The target is a DUF3887 domain-containing protein from Cyanophyceae.

Target sequence: MLALAALVVGPKPLMEESSEPATAKAVCQETIQAESVLSRAELSELLAIAERAPKADVQAVIAEPYCTLPSVEVREGVTAERVAYPLEFNPDTWFIVLYEGDEYAGFDFSFSRD

Starting minibinder sequence: QSYVSENLKMSRRVKRELRRFIRENPNDLKAIKDYIRKAVYEEAGGSYIHLSDELLDFIILALKKGGFKDGYRLLNQ

The predicted pose of the binder on its target:
Amino acid sequence: MLALAALVVGPKPLMEESSEPATAKAVCQETIQAESVLSRAELSELLAIAERAPKADVQAVIAEPYCTLPSVEVREGVTAERVAYPLEFNPDTWFIVLYEGDEYAGFDFSFSRD
Amino acid sequence: QSYVSENLKMSRRVKRELRRFIRENPNDLKAIKDYIRKAVYEEAGGSYIHLSDELLDFIILALKKGGFKDGYRLLNQ
Repeated sequence: MLALAALVVGPKPLMEESSEPATAKAVCQETIQAESVLSRAELSELLAIAERAPKADVQAVIAEPYCTLPSVEVREGVTAERVAYPLEFNPDTWFIVLYEGDEYAGFDFSFSRD
Repeated sequence: QSYVSENLKMSRRVKRELRRFIRENPNDLKAIKDYIRKAVYEEAGGSYIHLSDELLDFIILALKKGGFKDGYRLLNQ
């Protein structure tokens, strides 16, 4: 019979969860452009830009953000800036752009609830 | 009620589960969209969050591409 002792002694579940809770709120740190929204076309173009592209490449596609959000640590010792754009076609959803200095570091979606 | 309310993000676990579901059911767009709606509903603690079909198309595209960020933490402002 196969030995399944590893399952019995099995390690505790891995705690891969980041310290980021699902309901944590990103409150605007500073409003930049109160009328800023992200269009479908801009979102489509932005999703085609690879991570690690120059920040300028992203800025060529999209306008000023609605607001800045508190910075985050993406790995030990590395801070990313975050900016938010309400989606024009679904404004309760924000598209979040992350920058590590002058480098595009990816994106996230944030959903508002009432 | 404040109109600048708490924002919800998909957790790393949820994004991983969604990517797996899409990989296992690549041609069942309706099932994928229903799964995303359910996942967001559960992350919101049972609160309804409107996700249009168009937004769901973008979320699916984002889940297939690199750059949909997770695994970061707030630096406390």

All structures and binding changes described here are computational predictions, not laboratory measurements.

## Mutant 1

Mutating binder glutamate 6 to alanine and alanine 62 to phenylalanine gives a poorer predicted binder than the starting design, which serves as the template until a mutant outranks it. Position 6 loses its salt bridge to target Arg113. Where Ala62 touches only target Phe107, the new ring also reaches Leu43, Leu47 and neighbouring hydrophobic residues, and the binder shifts. Crowding is plausible, but either mutation could be responsible.

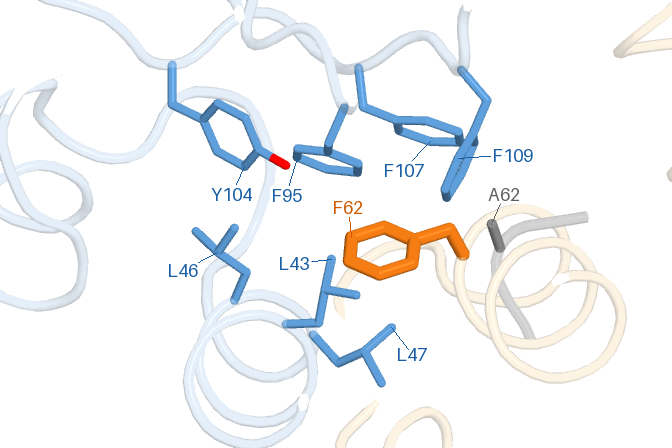
Alanine 62 to phenylalanine, with the old side chain gray, the new one orange and target residues, including Leu47, Phe95 and Phe107, blue. Each close-up shows one of several predicted models, with close polar atoms joined by dashes; a bond that most other predictions lack is treated as absent in the text.

## Mutant 2

Changing lysine 9 to leucine leaves the ranking about level. The residue trades a salt bridge with target Glu20 and a backbone hydrogen bond with Ala22 for packing against Phe111. It also no longer places a positive charge near target Arg82, so gains and losses may cancel.

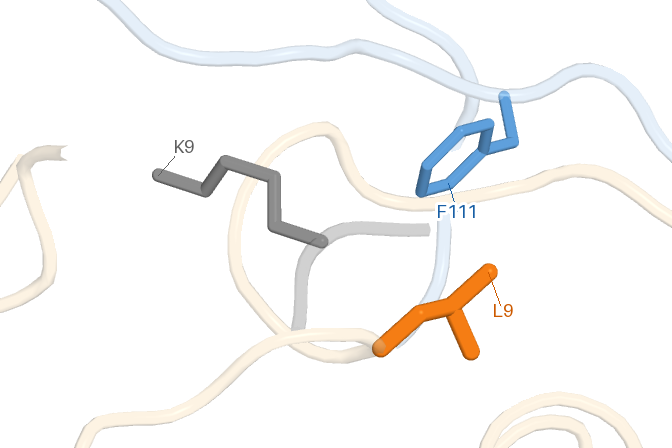
Lysine 9 to leucine beside target Phe111, with the old binder overlaid on the new pose.

## Mutant 3

The isoleucine 59 to methionine mutant scores on a par with the template. Both side chains rest against target Phe109 and Phe111, suggesting that this aromatic patch accepts more than one hydrophobic shape.

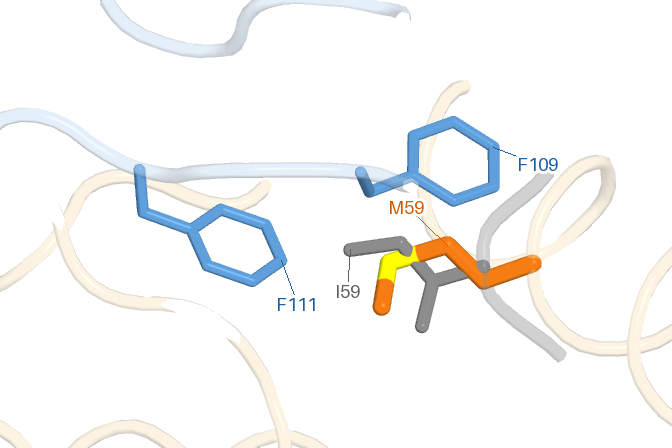
Isoleucine 59 to methionine beside target Phe109 and Phe111.

## Mutant 4

On mutation of lysine 15 to serine, the modelled interface deteriorates sharply. The short, neutral serine cannot keep the salt bridge to target Asp108. The binder moves, and its Leu8 loses a backbone hydrogen bond to target Phe111, so the charge pair probably helps hold the binder in register.

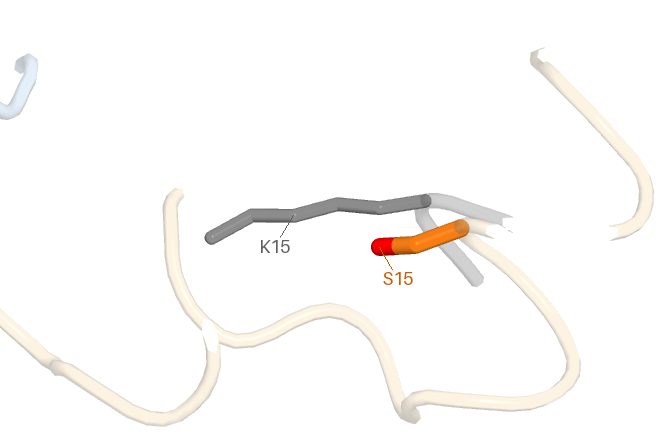
Lysine 15 to serine, with the old binder overlaid on the new pose and no target residue near enough to draw.

## Mutant 5

Alanine 62 to isoleucine ranks far lower than the template. Alanine sits against target Phe107, whereas the mutant cannot be placed reliably on the target. Its contacts are therefore uncertain, but a branched side chain may simply not fit.

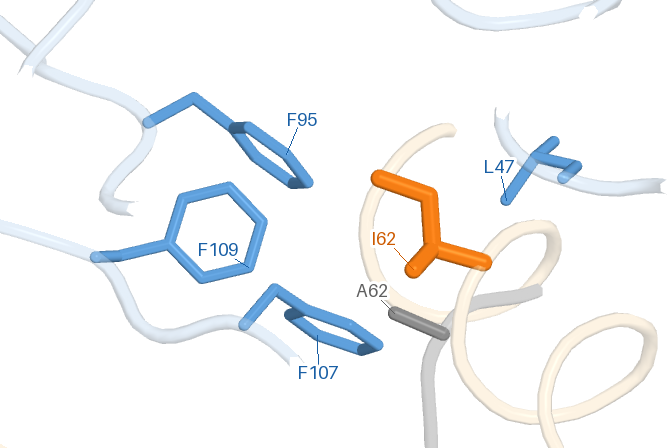
Alanine 62 to isoleucine with target Leu47, Phe95, Phe107 and Phe109.

## Mutant 6

Together, arginine 12 to phenylalanine and phenylalanine 68 to valine make a much poorer predicted binder. Binder Phe68 spans target Phe107, Asp108 and Phe109, while valine reaches only Phe107. Binder Arg12 has only glancing contacts to lose, so the missing ring at position 68 is the likelier cause, although it is not tested alone.

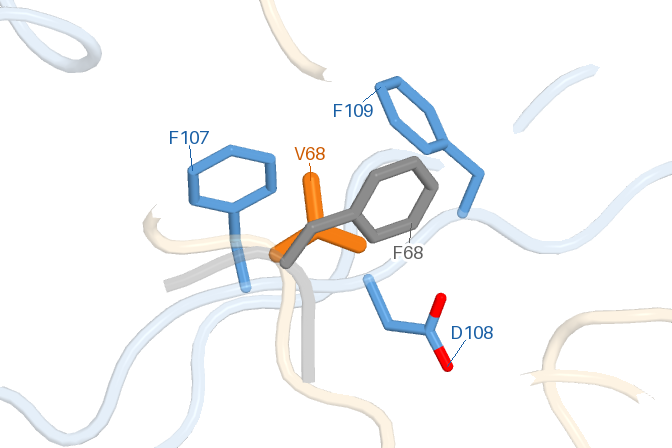
Phenylalanine 68 to valine beside target Phe107, Asp108 and Phe109.

## Mutant 7

Mutating glycine 45 to glutamate makes little difference to the score. Neither residue keeps a lasting contact with the target, consistent with a loop position outside the interface.

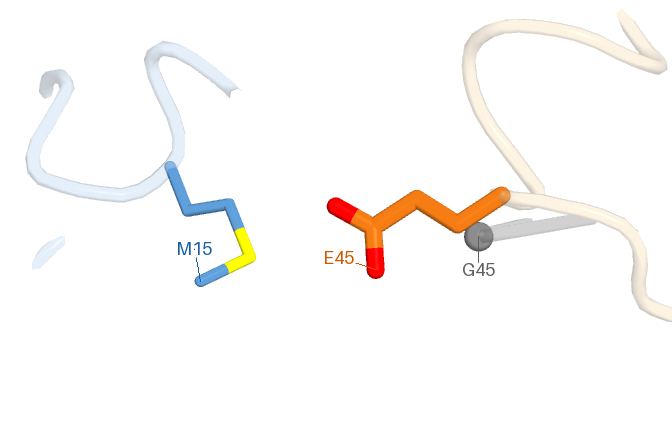
Glycine 45 to glutamate with target Met15.

## Mutant 8

With phenylalanine 58 to tryptophan and leucine 74 to glutamine, the design roughly ties with the template. Tryptophan covers the same target residues as phenylalanine: Arg40, Leu43, Ser44, Leu47 and Phe89. Binder position 74 gives up only marginal contacts.

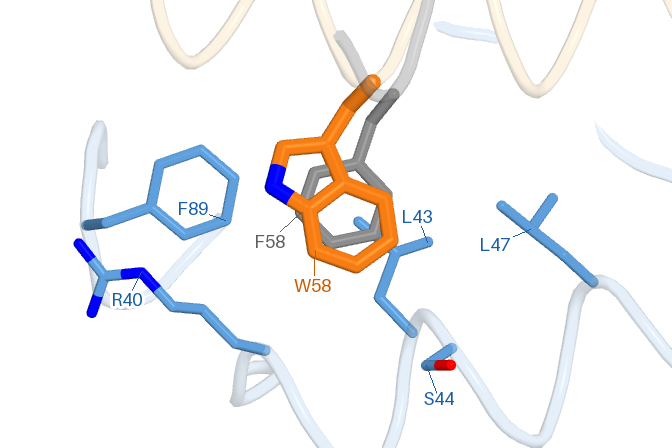
Phenylalanine 58 to tryptophan among target Arg40, Leu43, Ser44, Leu47 and Phe89.

## Mutant 9

Valine 4 to serine combined with lysine 9 to threonine gives a better predicted binder, which becomes the template. Position 9 leaves target Glu20, Ala22 and the like-charged Arg82 to lie against Asp108 and Ser110, a polar strand surface that plausibly suits a small hydroxyl-bearing residue. Binder Ser4 only grazes target Arg113 and Asp114, where valine makes no stable contact. The two contributions are not separated.

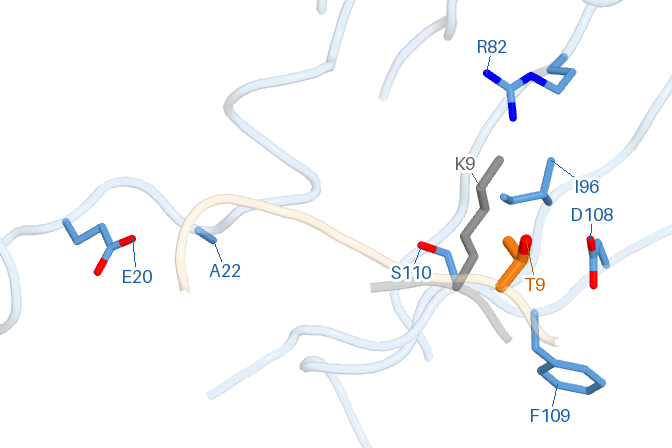
Lysine 9 to threonine with target Glu20, Ala22, Arg82, Asp108 and Ser110.

## Mutant 10

The pairing of glycine 67 to tyrosine with lysine 69 to histidine scores far below the new template. Both positions keep their backbone hydrogen bonds to target Phe107, but histidine lacks lysine's salt bridge to target Glu51 and its hydrogen bond to the Ala105 backbone. Tyrosine adds bulk against those same residues, and either change could drive the accompanying shift of the binder.

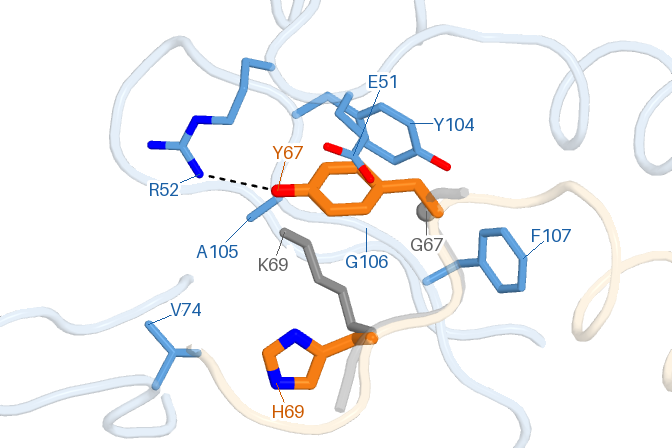
Glycine 67 to tyrosine and lysine 69 to histidine near target Glu51, Ala105 and Phe107, with the old binder overlaid.

## Mutant 11

Reverting serine 4 to valine while mutating lysine 69 to phenylalanine is inferior by the score. The ring lies against target Val74 and Leu98, but the polar links to Glu51 and Ala105 again disappear and the binder moves. Hydrophobic packing seems not to replace the amine, although losing the faint contacts of binder Ser4 may also matter.

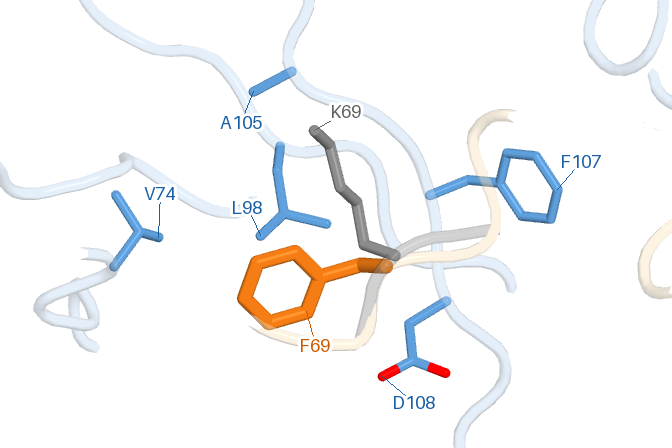
Lysine 69 to phenylalanine near target Val74, Leu98 and Ala105, with the old binder overlaid.

## Mutant 12

Serine 5 to asparagine plus phenylalanine 58 to asparagine ranks about the same as the template. Position 5 remains peripheral. Position 58 keeps target Leu43 but loses Arg40, Ser44 and Phe89, and the pose changes. The contacts do not explain why this loss is tolerated.

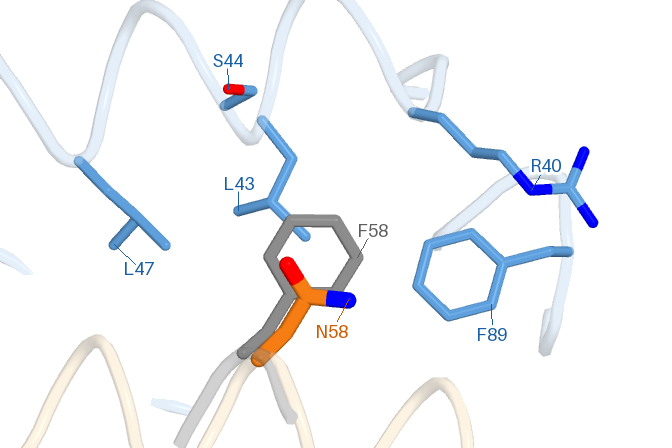
Phenylalanine 58 to asparagine with target Arg40, Leu43, Ser44 and Phe89.

## Mutant 13

The modelled interface deteriorates with tyrosine 72 to serine. Tyrosine covers target Val74 and Leu98, a hydrophobic patch that serine appears too short to reach. Binder Lys69 also loses its hydrogen bond to target Ala105, suggesting that the ring supports the surrounding loop.

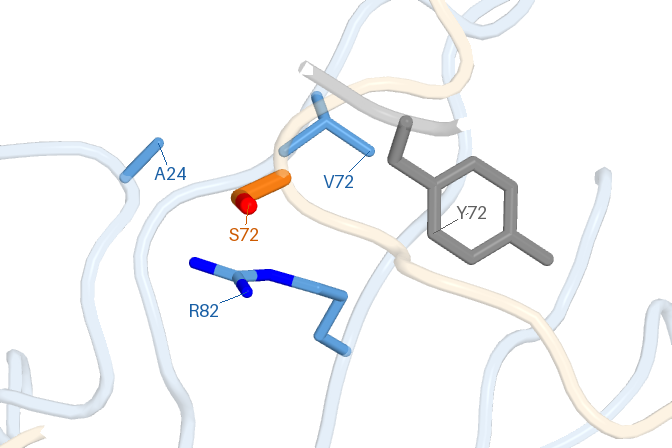
Tyrosine 72 to serine with target Ala24, Val72 and Arg82, and the old binder overlaid.

## Mutant 14

Glutamate 43 to lysine yields a poorer predicted binder. Glutamate has no persistent target partner, while lysine forms a salt bridge with target Glu16. That gain leaves the decline unexplained, and shows that an added charge pair need not help.

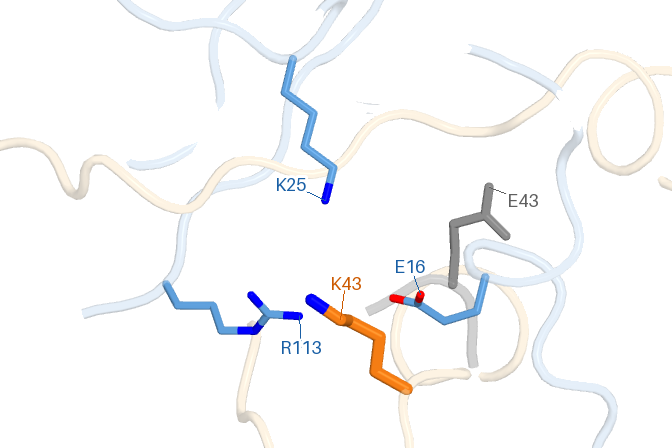
Glutamate 43 to lysine with target Glu16, Lys25 and Arg113, and the old binder overlaid.

## Mutant 15

A mutant carrying tyrosine 48 to glutamate and glycine 67 to valine scores below the template. Neither residue at position 48 engages the target steadily. Binder Val67 keeps the backbone pairing with target Phe107 but replaces glycine's hydrogen bond to Glu51 with packing. A branched residue may restrict this loop, though an indirect effect of position 48 remains possible.

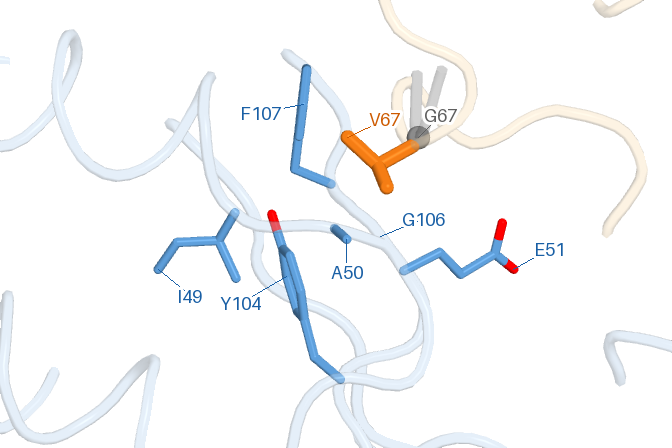
Glycine 67 to valine near target Glu51, Gly106 and Phe107.

## Mutant 16

With leucine 8 to phenylalanine, the modelled interface improves, and this mutant becomes the template. The backbone hydrogen bond to target Phe111 persists, and the new ring adds packing against that residue, probably reinforcing the strand pairing. Elsewhere, binder Leu75 gains a backbone hydrogen bond to target Ser71.

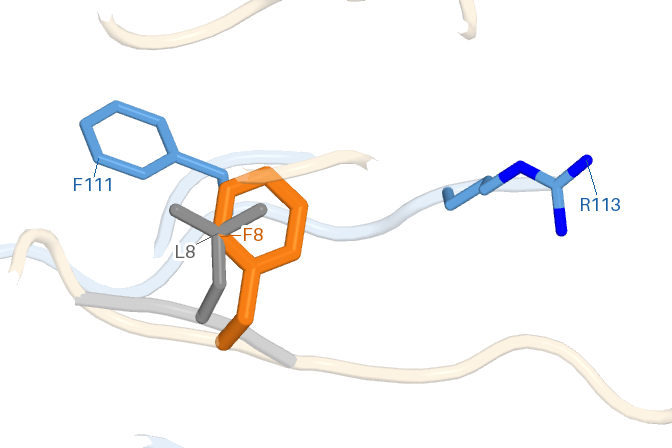
Leucine 8 to phenylalanine beside target Phe111 and Arg113.

## Mutant 17

Combining glycine 67 to lysine with tyrosine 72 to tryptophan is far inferior by the score. Lysine touches target Leu47 and Phe107 but loses glycine's backbone bond to the latter. Tryptophan gives up tyrosine's packing against target Val72, Val74 and Leu98 and its hydrogen bond to Asp108. The binder is displaced, perhaps because one or both larger residues do not fit.

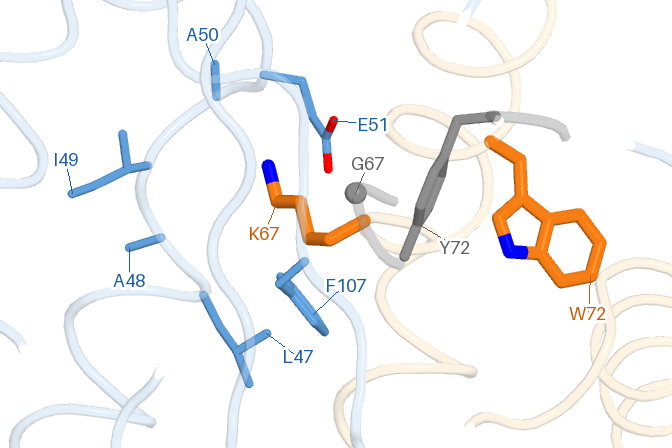
Glycine 67 to lysine and tyrosine 72 to tryptophan with target Leu47, Glu51 and Phe107, and the old binder overlaid.

## Mutant 18

Arginine 12 to glutamine together with arginine 73 to glutamine ranks lower than the template. Position 73 retains its backbone bond to target Glu73 but loses the salt bridge, along with packing against Glu73 and Pro21. This probably matters more than the slight contact lost between binder Arg12 and target Glu20, but neither mutation is isolated.

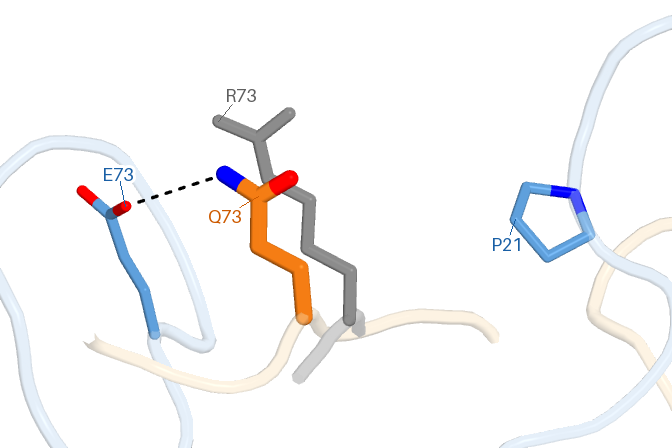
Arginine 73 to glutamine beside target Pro21 and Glu73.

## Final design

The best design is mutant 16, which carries valine 4 to serine, leucine 8 to phenylalanine and lysine 9 to threonine. It ranks far higher than the starting design, and its interface is predicted with confidence.

Final sequence: QSYSSENFTMSRRVKRELRRFIRENPNDLKAIKDYIRKAVYEEAGGSYIHLSDELLDFIILALKKGGFKDGYRLLNQ

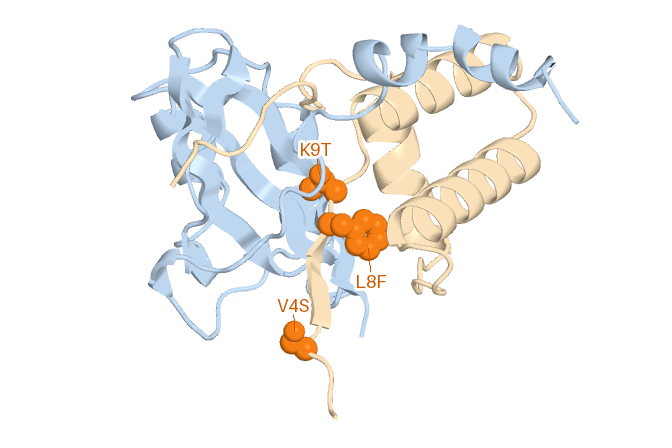
The final complex, with the target pale blue, the binder pale orange and side chains that differ from the start as orange spheres.

## What the predictions favor

The predictions favor a binder that covers the target strand from Phe107 to Phe111 with hydrophobic side chains and pairs with its backbone at both ends. On the binder, this means phenylalanine at position 8 and probably 68, isoleucine or methionine at 59, and a small alanine at 62. Threonine 9 is favored in combination with serine 4.

Around this core, the preferred designs match target acids with long basic side chains: binder Lys15 with target Asp108 most clearly and, on the evidence of double mutants, Lys69 with Glu51 and Arg73 with Glu73. Binder Tyr72 supplies a ring for the target's Val74 and Leu98 patch. Positions 45 and 58 tolerate the replacements tried.

The changes to avoid are added bulk at binder position 62, loss of those three positive charges, a short side chain at 72 and lysine at 43. Binder Gly67 is also best retained, since every mutant replacing it ranks lower, although each carries a second mutation.